# Fitting a minibinder to a CopG-family protein

The target was a ribbon-helix-helix protein of the CopG family from Catenulispora, possibly a single domain of it. The site combined an extended stretch near its N-terminus with a helical surface, where hydrophobic side chains lay among arginines and lysines.

Target sequence: MSSTETRAFTVRVPVEQAEALELIAKADGISVAEEVRGALQERIEARKADPEFMALVKATVERSQAALDLLAK

The starting minibinder, 93 residues long: SKKPVVLPLPEELQNALQSEIERQEFAILVGEELKERGYPGLSVNVVEHNGQLFLSIVPKSLVEEAMSEDESYDEAAQKLAEKFVEKEAEESS

The two are predicted to dock like this:
Amino acid sequence: MSSTETRAFTVRVPVEQAEALELIAKADGISVAEEVRGALQERIEARKADPEFMALVKATVERSQAALDLLAK
Amino acid sequence: SKKPVVLPLPEELQNALQSEIERQEFAILVGEELKERGYPGLSVNVVEHNGQLFLSIVPKSLVEEAMSEDESYDEAAQKLAEKFVEKEAEESS
Repeated sequence: MSSTETRAFTVRVPVEQAEALELIAKADGISVAEEVRGALQERIEARKADPEFMALVKATVERSQAALDLLAK
Repeated sequence: SKKPVVLPLPEELQNALQSEIERQEFAILVGEELKERGYPGLSVNVVEHNGQLFLSIVPKSLVEEAMSEDESYDEAAQKLAEKFVEKEAEESS
């Protein structure tokens, strides 16, 4: 997978949170989009470090593999 | 065969995936691991239907075929996943 590939998704946030993000971004000297990307990356890394969560991911992958292998015939 | 894979997710995942962000994180991680295991080119989404979560896996080429001019790949992927989950739920009722 290329490290330059991006995906977009849309979330709605309360206006108070959006205003807080604007202030935080201004204080940090970056865009709101950059603040959100950083927070998401930190969260993804924290989830990868969570063994219970990753066990659920891996179990789901194994179920998915079994189903995909069955349909490949 | 180009059949999608639709799997109901167990209650542990329903409790762990309460927000859209959590659902997207999970789908991203599942898709990355599938690619590492030799299953590239798959669009993975988590979809809620009637209060239950499902995992939808479809070939990316199928998403690209379904895209309209006015929607992004990710919008098309989500809509297609919702369509397949709805169909699967009807068939199992």

All the structures and binding effects we will look at were predicted by computation, and none is an experimental observation. A script chose the mutations, always in the binder, and each candidate was built on the best design so far and compared with it.

## Along the target's C-terminal helix

We began with Glu33Met, which scored level with the starting design and was not kept. Glutamate, in the binder's second helix, had rested against the target's Val61, and methionine reached the target's Lys58 as well. A flexible, nonpolar side chain seemed a reasonable fit, but the extra contact brought no net benefit.

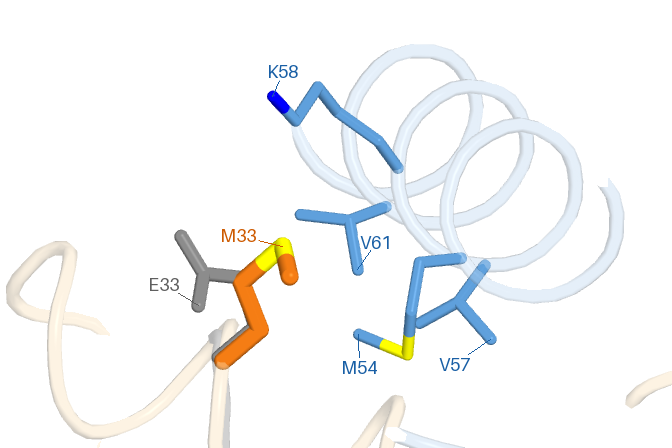
Glu33Met near the target's Lys58 and Val61, with the old side chain gray, the new one orange and target residues blue. Here and below, any dashes link polar atoms that lie close in one sampled model; the text follows the consensus of the predictions, so the two can differ.

Val5Phe/Phe26Ile/Glu33Leu was predicted to impair binding and was dropped. On the binder's first strand, position 5 traded the target's Leu68 for Ser64. In the second helix, Phe26 had spanned the target's Phe53, Val57 and Thr60, whereas isoleucine reached only Phe53. Leu33 still met the target's Val61. Reduced hydrophobic coverage was a plausible cause, though no single mutation could be blamed.

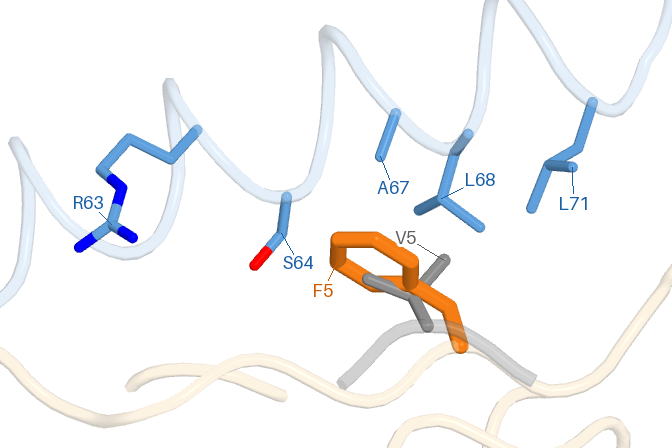
Val5Phe beside the target's Ser64, Ala67 and Leu68.

Pro8Leu/Glu20Asp/Glu33Met left predicted binding about the same, so the starting design stayed. The binder's position 8 kept its backbone hydrogen bond to the target's Arg63, position 20 had no steady partner before or after, and Met33 behaved as it had alone.

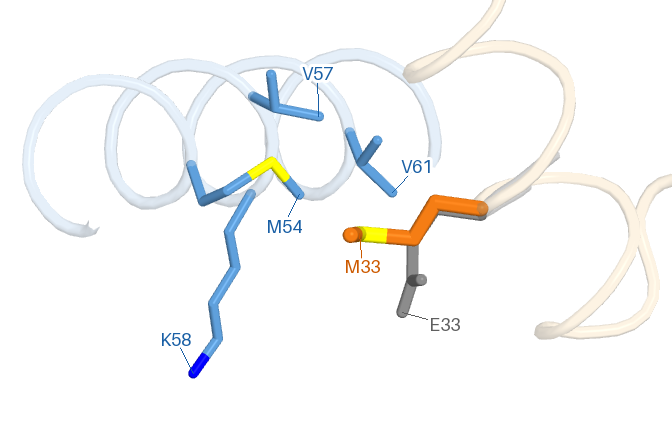
Glu33Met with the target's Met54, Val57, Lys58 and Val61.

Next came Glu33Met/Arg37Thr/Tyr73Phe, which scored above the start and became the best design so far. Met33 again met the target's Lys58 and Val61. Farther along that binder helix, threonine gave up arginine's packing against the target's Val61 and Gln65 but retained a hydrogen bond to Gln65. In the binder's fourth helix, Phe73 touched the target's Met1, where tyrosine had made no steady contact. Since Met33 alone had been neutral, the gain probably needed one or both of the other mutations.

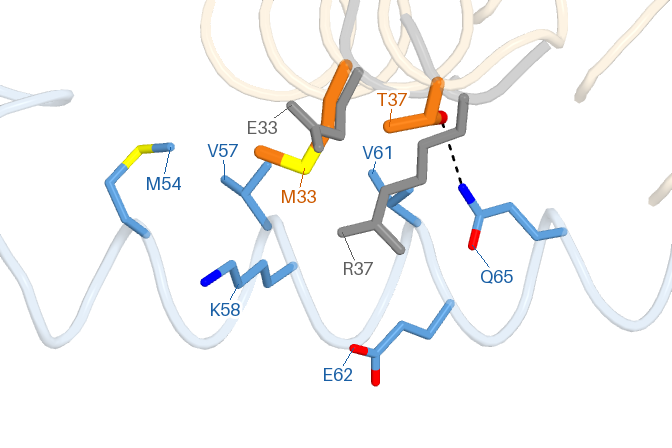
Arg37Thr and Glu33Met facing the target's Lys58, Val61 and Gln65.

## Around the target's arginines

With Gln24Leu, predicted binding held steady, and the mutation was set aside. This glutamine in the binder's second helix had hydrogen-bonded to the target's Arg7 and leaned on Phe9. Leucine lay against both, perhaps making up for the lost bond with nonpolar contact.

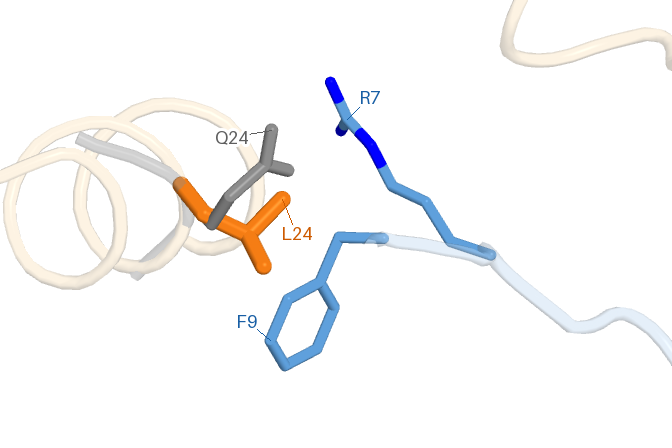
Gln24Leu next to the target's Arg7 and Phe9.

Ser1Ala/Pro10Val/Glu25Lys scored far below the best design so far and was discarded. Of the two binder loop positions, 1 had no steady contact and 10 only grazed the target, before and after. Glu25, however, had formed salt bridges with the target's Arg43 and Arg47, and lysine held no steady contact at all. Repulsion between positive charges was the likely explanation, although this mutation was not tested alone.

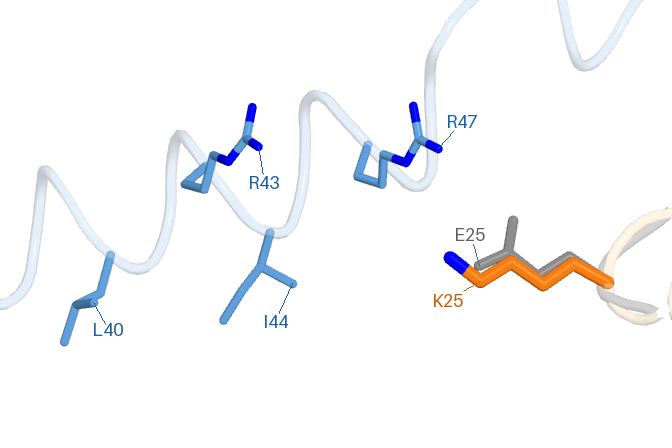
Glu25Lys opposite the target's Leu40, Arg43, Ile44 and Arg47.

Leu7Ile/Leu17Val/Glu64Ser was predicted to impair binding, and it too was dropped. The binder's strand position 7 still lay against the target's Arg63 and Ser64, loop position 17 still just brushed the target's Phe53, and the binder's position 64 had no steady partner either way. These contacts did not explain the decline.

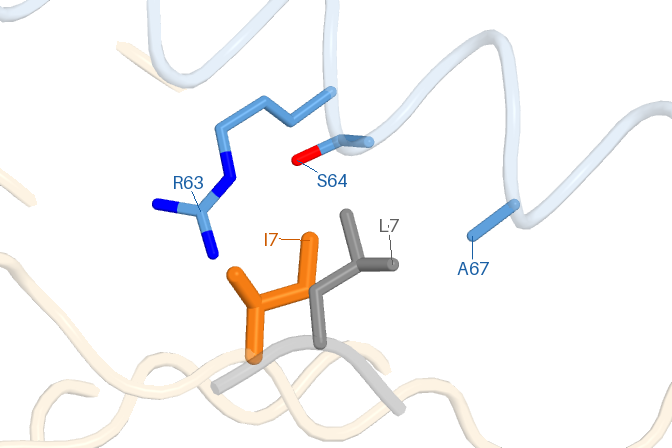
Leu7Ile beside the target's Arg63, Ser64 and Ala67.

Gln24Glu made no appreciable difference to the prediction and was not adopted. Glutamate turned the hydrogen bond with the target's Arg7 into a salt bridge and stayed against Phe9. Amide, hydrocarbon and acid had now served about equally well here.

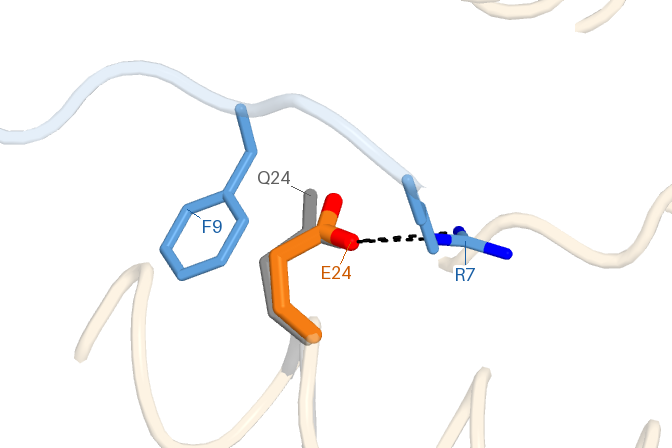
Gln24Glu with the target's Arg7 and Phe9.

Glu25Asp scored below the best design so far, which therefore stayed. Aspartate kept the salt bridge to the target's Arg43 and touched Ile44, but lost Arg47. The charge was unchanged, so the shorter reach may have been what mattered.

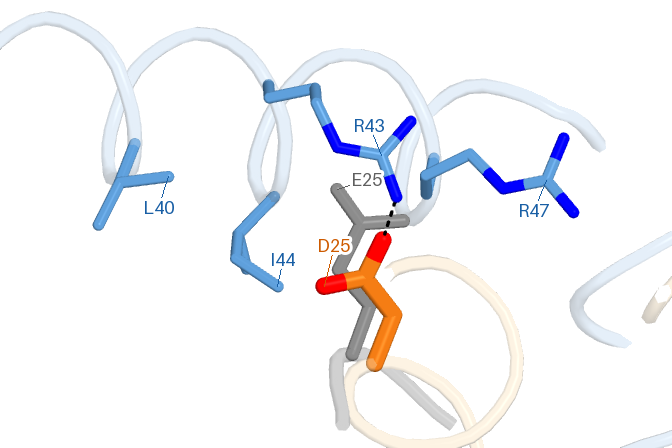
Glu25Asp among the target's Leu40, Arg43, Ile44 and Arg47.

Glu25Ile was predicted to improve binding, and this candidate became the best design so far. Both of glutamate's salt bridges disappeared, and isoleucine instead nestled against the target's Leu40, Arg43, Ile44 and Arg47. Why might that help? An arginine has a hydrocarbon stem beneath its charged tip, and with the neighboring leucine and isoleucine, those stems could form a hydrophobic pocket. Filling it apparently outweighed pairing the charges, while neither the short aspartate nor the positive lysine had suited it.

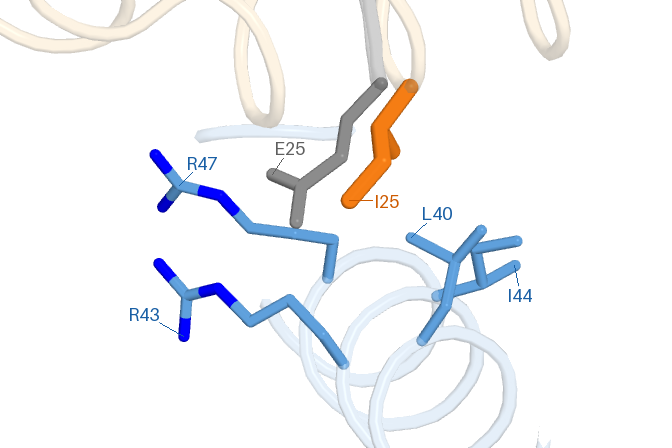
Glu25Ile set against the target's Leu40, Arg43, Ile44 and Arg47.

## The two ends of the site

Tyr39His scored below the new best design and was rejected. From a binder loop, tyrosine had lain across the target's Gln65, Leu68 and Asp69 and hydrogen-bonded to Asp69. Histidine preserved a hydrogen bond there but no longer packed against Asp69, suggesting that the larger ring's coverage counted too.

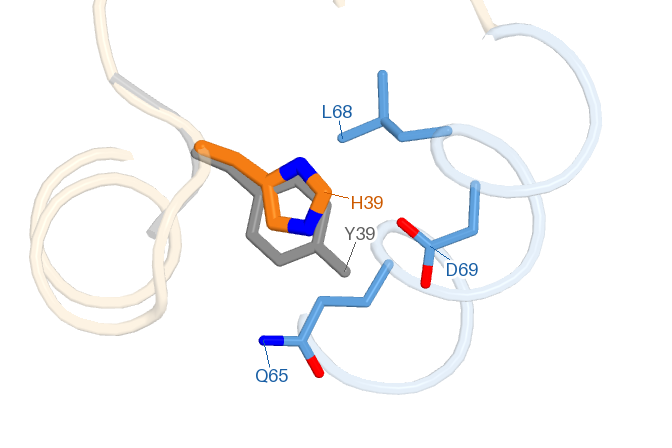
Tyr39His near the target's Gln65, Leu68 and Asp69.

For Glu20Val/Ala27Ser/Leu55Phe, predicted binding was essentially unchanged, and none of these mutations was kept. In the binder's second helix, valine touched the target's Val11 just as glutamate had by then, and position 27 remained on the fringe of the target's Arg7. On the binder's third strand, Phe55 settled against the target's Thr60, which leucine had only skimmed. Other contacts came and went, possibly cancelling out.

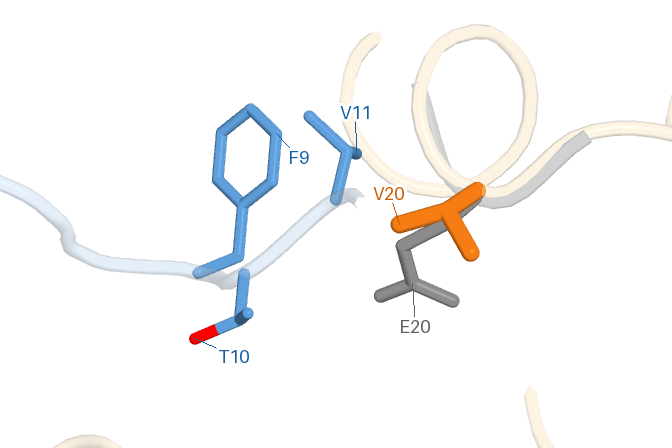
Glu20Val beside the target's Phe9, Thr10 and Val11.

Leu7Glu/Glu12Met/Asp74Ile was predicted to impair binding severely and was discarded. The binder's Glu7 swapped leucine's packing on the target's Arg63 and Ser64 for a salt bridge to Arg63, and the neighboring Pro8 lost its backbone hydrogen bond. Met12, in the first helix, kept the contact with the target's Leu56. In the fourth helix, Ile74 still touched the target's Arg7 but lost Ala8, whose backbone had hydrogen-bonded to aspartate. Either end of the site could have accounted for the damage.

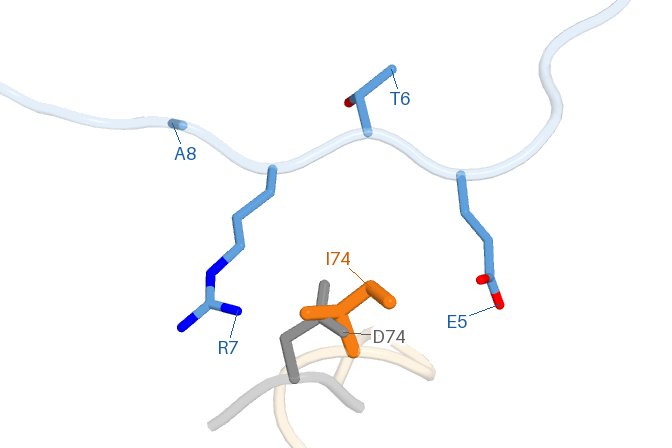
Asp74Ile by the target's Thr6, Arg7 and Ala8.

## The central hydrophobic patch and its flanks

Glu20Arg/Ile21Val/Leu29Val, all in the binder's second helix, scored below the best design so far and was not retained. Positions 20 and 21 both let go of the target's Val11, with arginine merely grazing Thr10 and valine meeting Phe9. Val29 kept leucine's partners on the target, Lys48 and Val57, and added Met54. Uncovering Val11 may have been costly, but binder contacts with the target's Arg47, Phe53 and Leu56 also vanished.

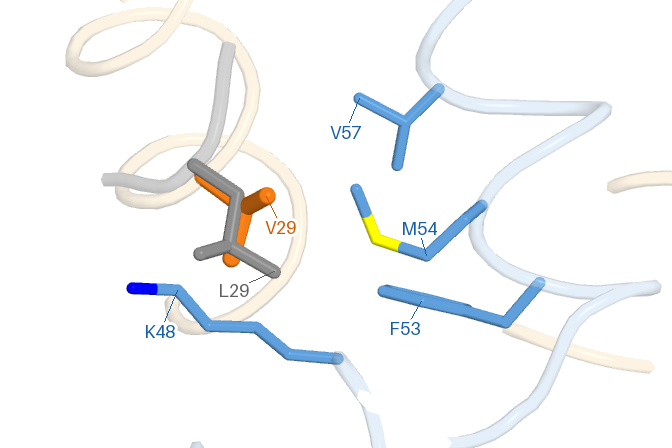
Leu29Val among the target's Lys48, Phe53, Met54 and Val57.

Leu29Ile scored on a par with the best design so far and was left out. Isoleucine stayed against the target's Lys48 and exchanged Val57 for Met54, one hydrophobic partner for another, which probably made for an even trade.

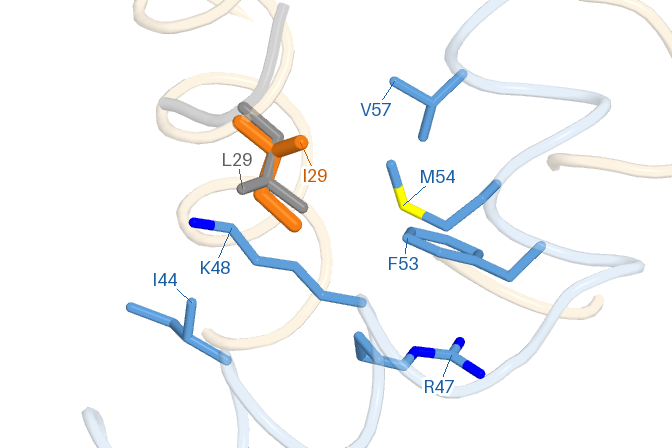
Leu29Ile near the target's Lys48, Met54 and Val57.

Pro8Lys was predicted neither to improve nor to impair binding, and proline stayed. The hydrogen bond from this binder strand position to the target's Arg63 persisted, as it had with leucine. Because it used the binder's backbone, the side chain seemed to matter little.

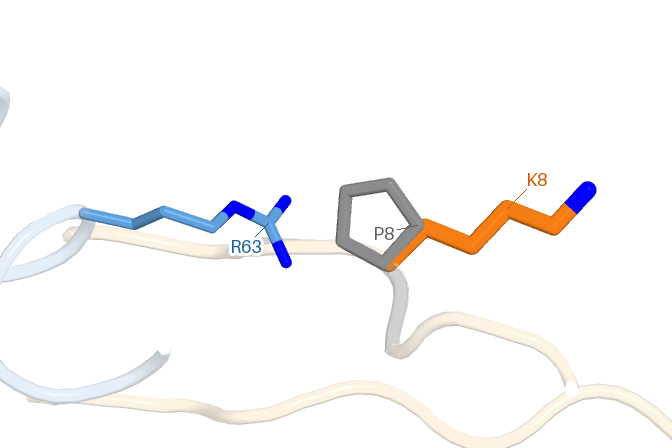
Pro8Lys next to the target's Arg63.

## What this target wants

The best design overall carried Glu25Ile/Glu33Met/Arg37Thr/Tyr73Phe. It scored far above the start, and its interface was predicted with confidence.

Final sequence: SKKPVVLPLPEELQNALQSEIERQIFAILVGEMLKETGYPGLSVNVVEHNGQLFLSIVPKSLVEEAMSEDESFDEAAQKLAEKFVEKEAEESS

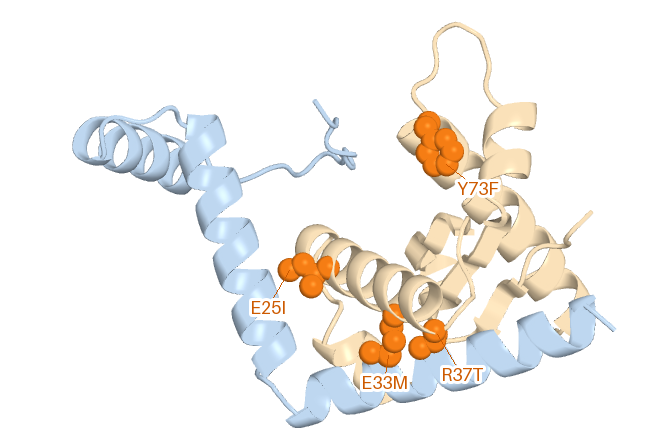
The whole final complex, with the target pale blue, the binder pale orange and side chains that differ from the start as orange spheres.

The predictions favored a largely hydrophobic face on the binder's second helix. The clearest evidence was at position 25, where isoleucine filled the space among the target's Leu40, Arg43, Ile44 and Arg47. The binder's Phe26 covered the target's Phe53, Val57 and Thr60, leucine or isoleucine served at 29, and Ile21 met the target's Val11. Met33 and Thr37 extended this face, though they were favored only together with Phe73.

At the edges, the predictions favored the binder's Tyr39 over histidine against the target's Gln65, Leu68 and Asp69. Evidence from combined mutations also supported keeping the binder's Val5 and Leu7 against the C-terminal helix, and Asp74 bonded to the backbone of the target's Ala8. Binder positions 8 and 24 tolerated varied chemistry.

The predictions argued against aspartate and probably lysine at 25, against smaller side chains at 39 and perhaps 26, and, less certainly, against a charge at 7. Near this target's arginines, a salt bridge was no guarantee of better predicted binding, and a well-fitted nonpolar side chain could match or beat it.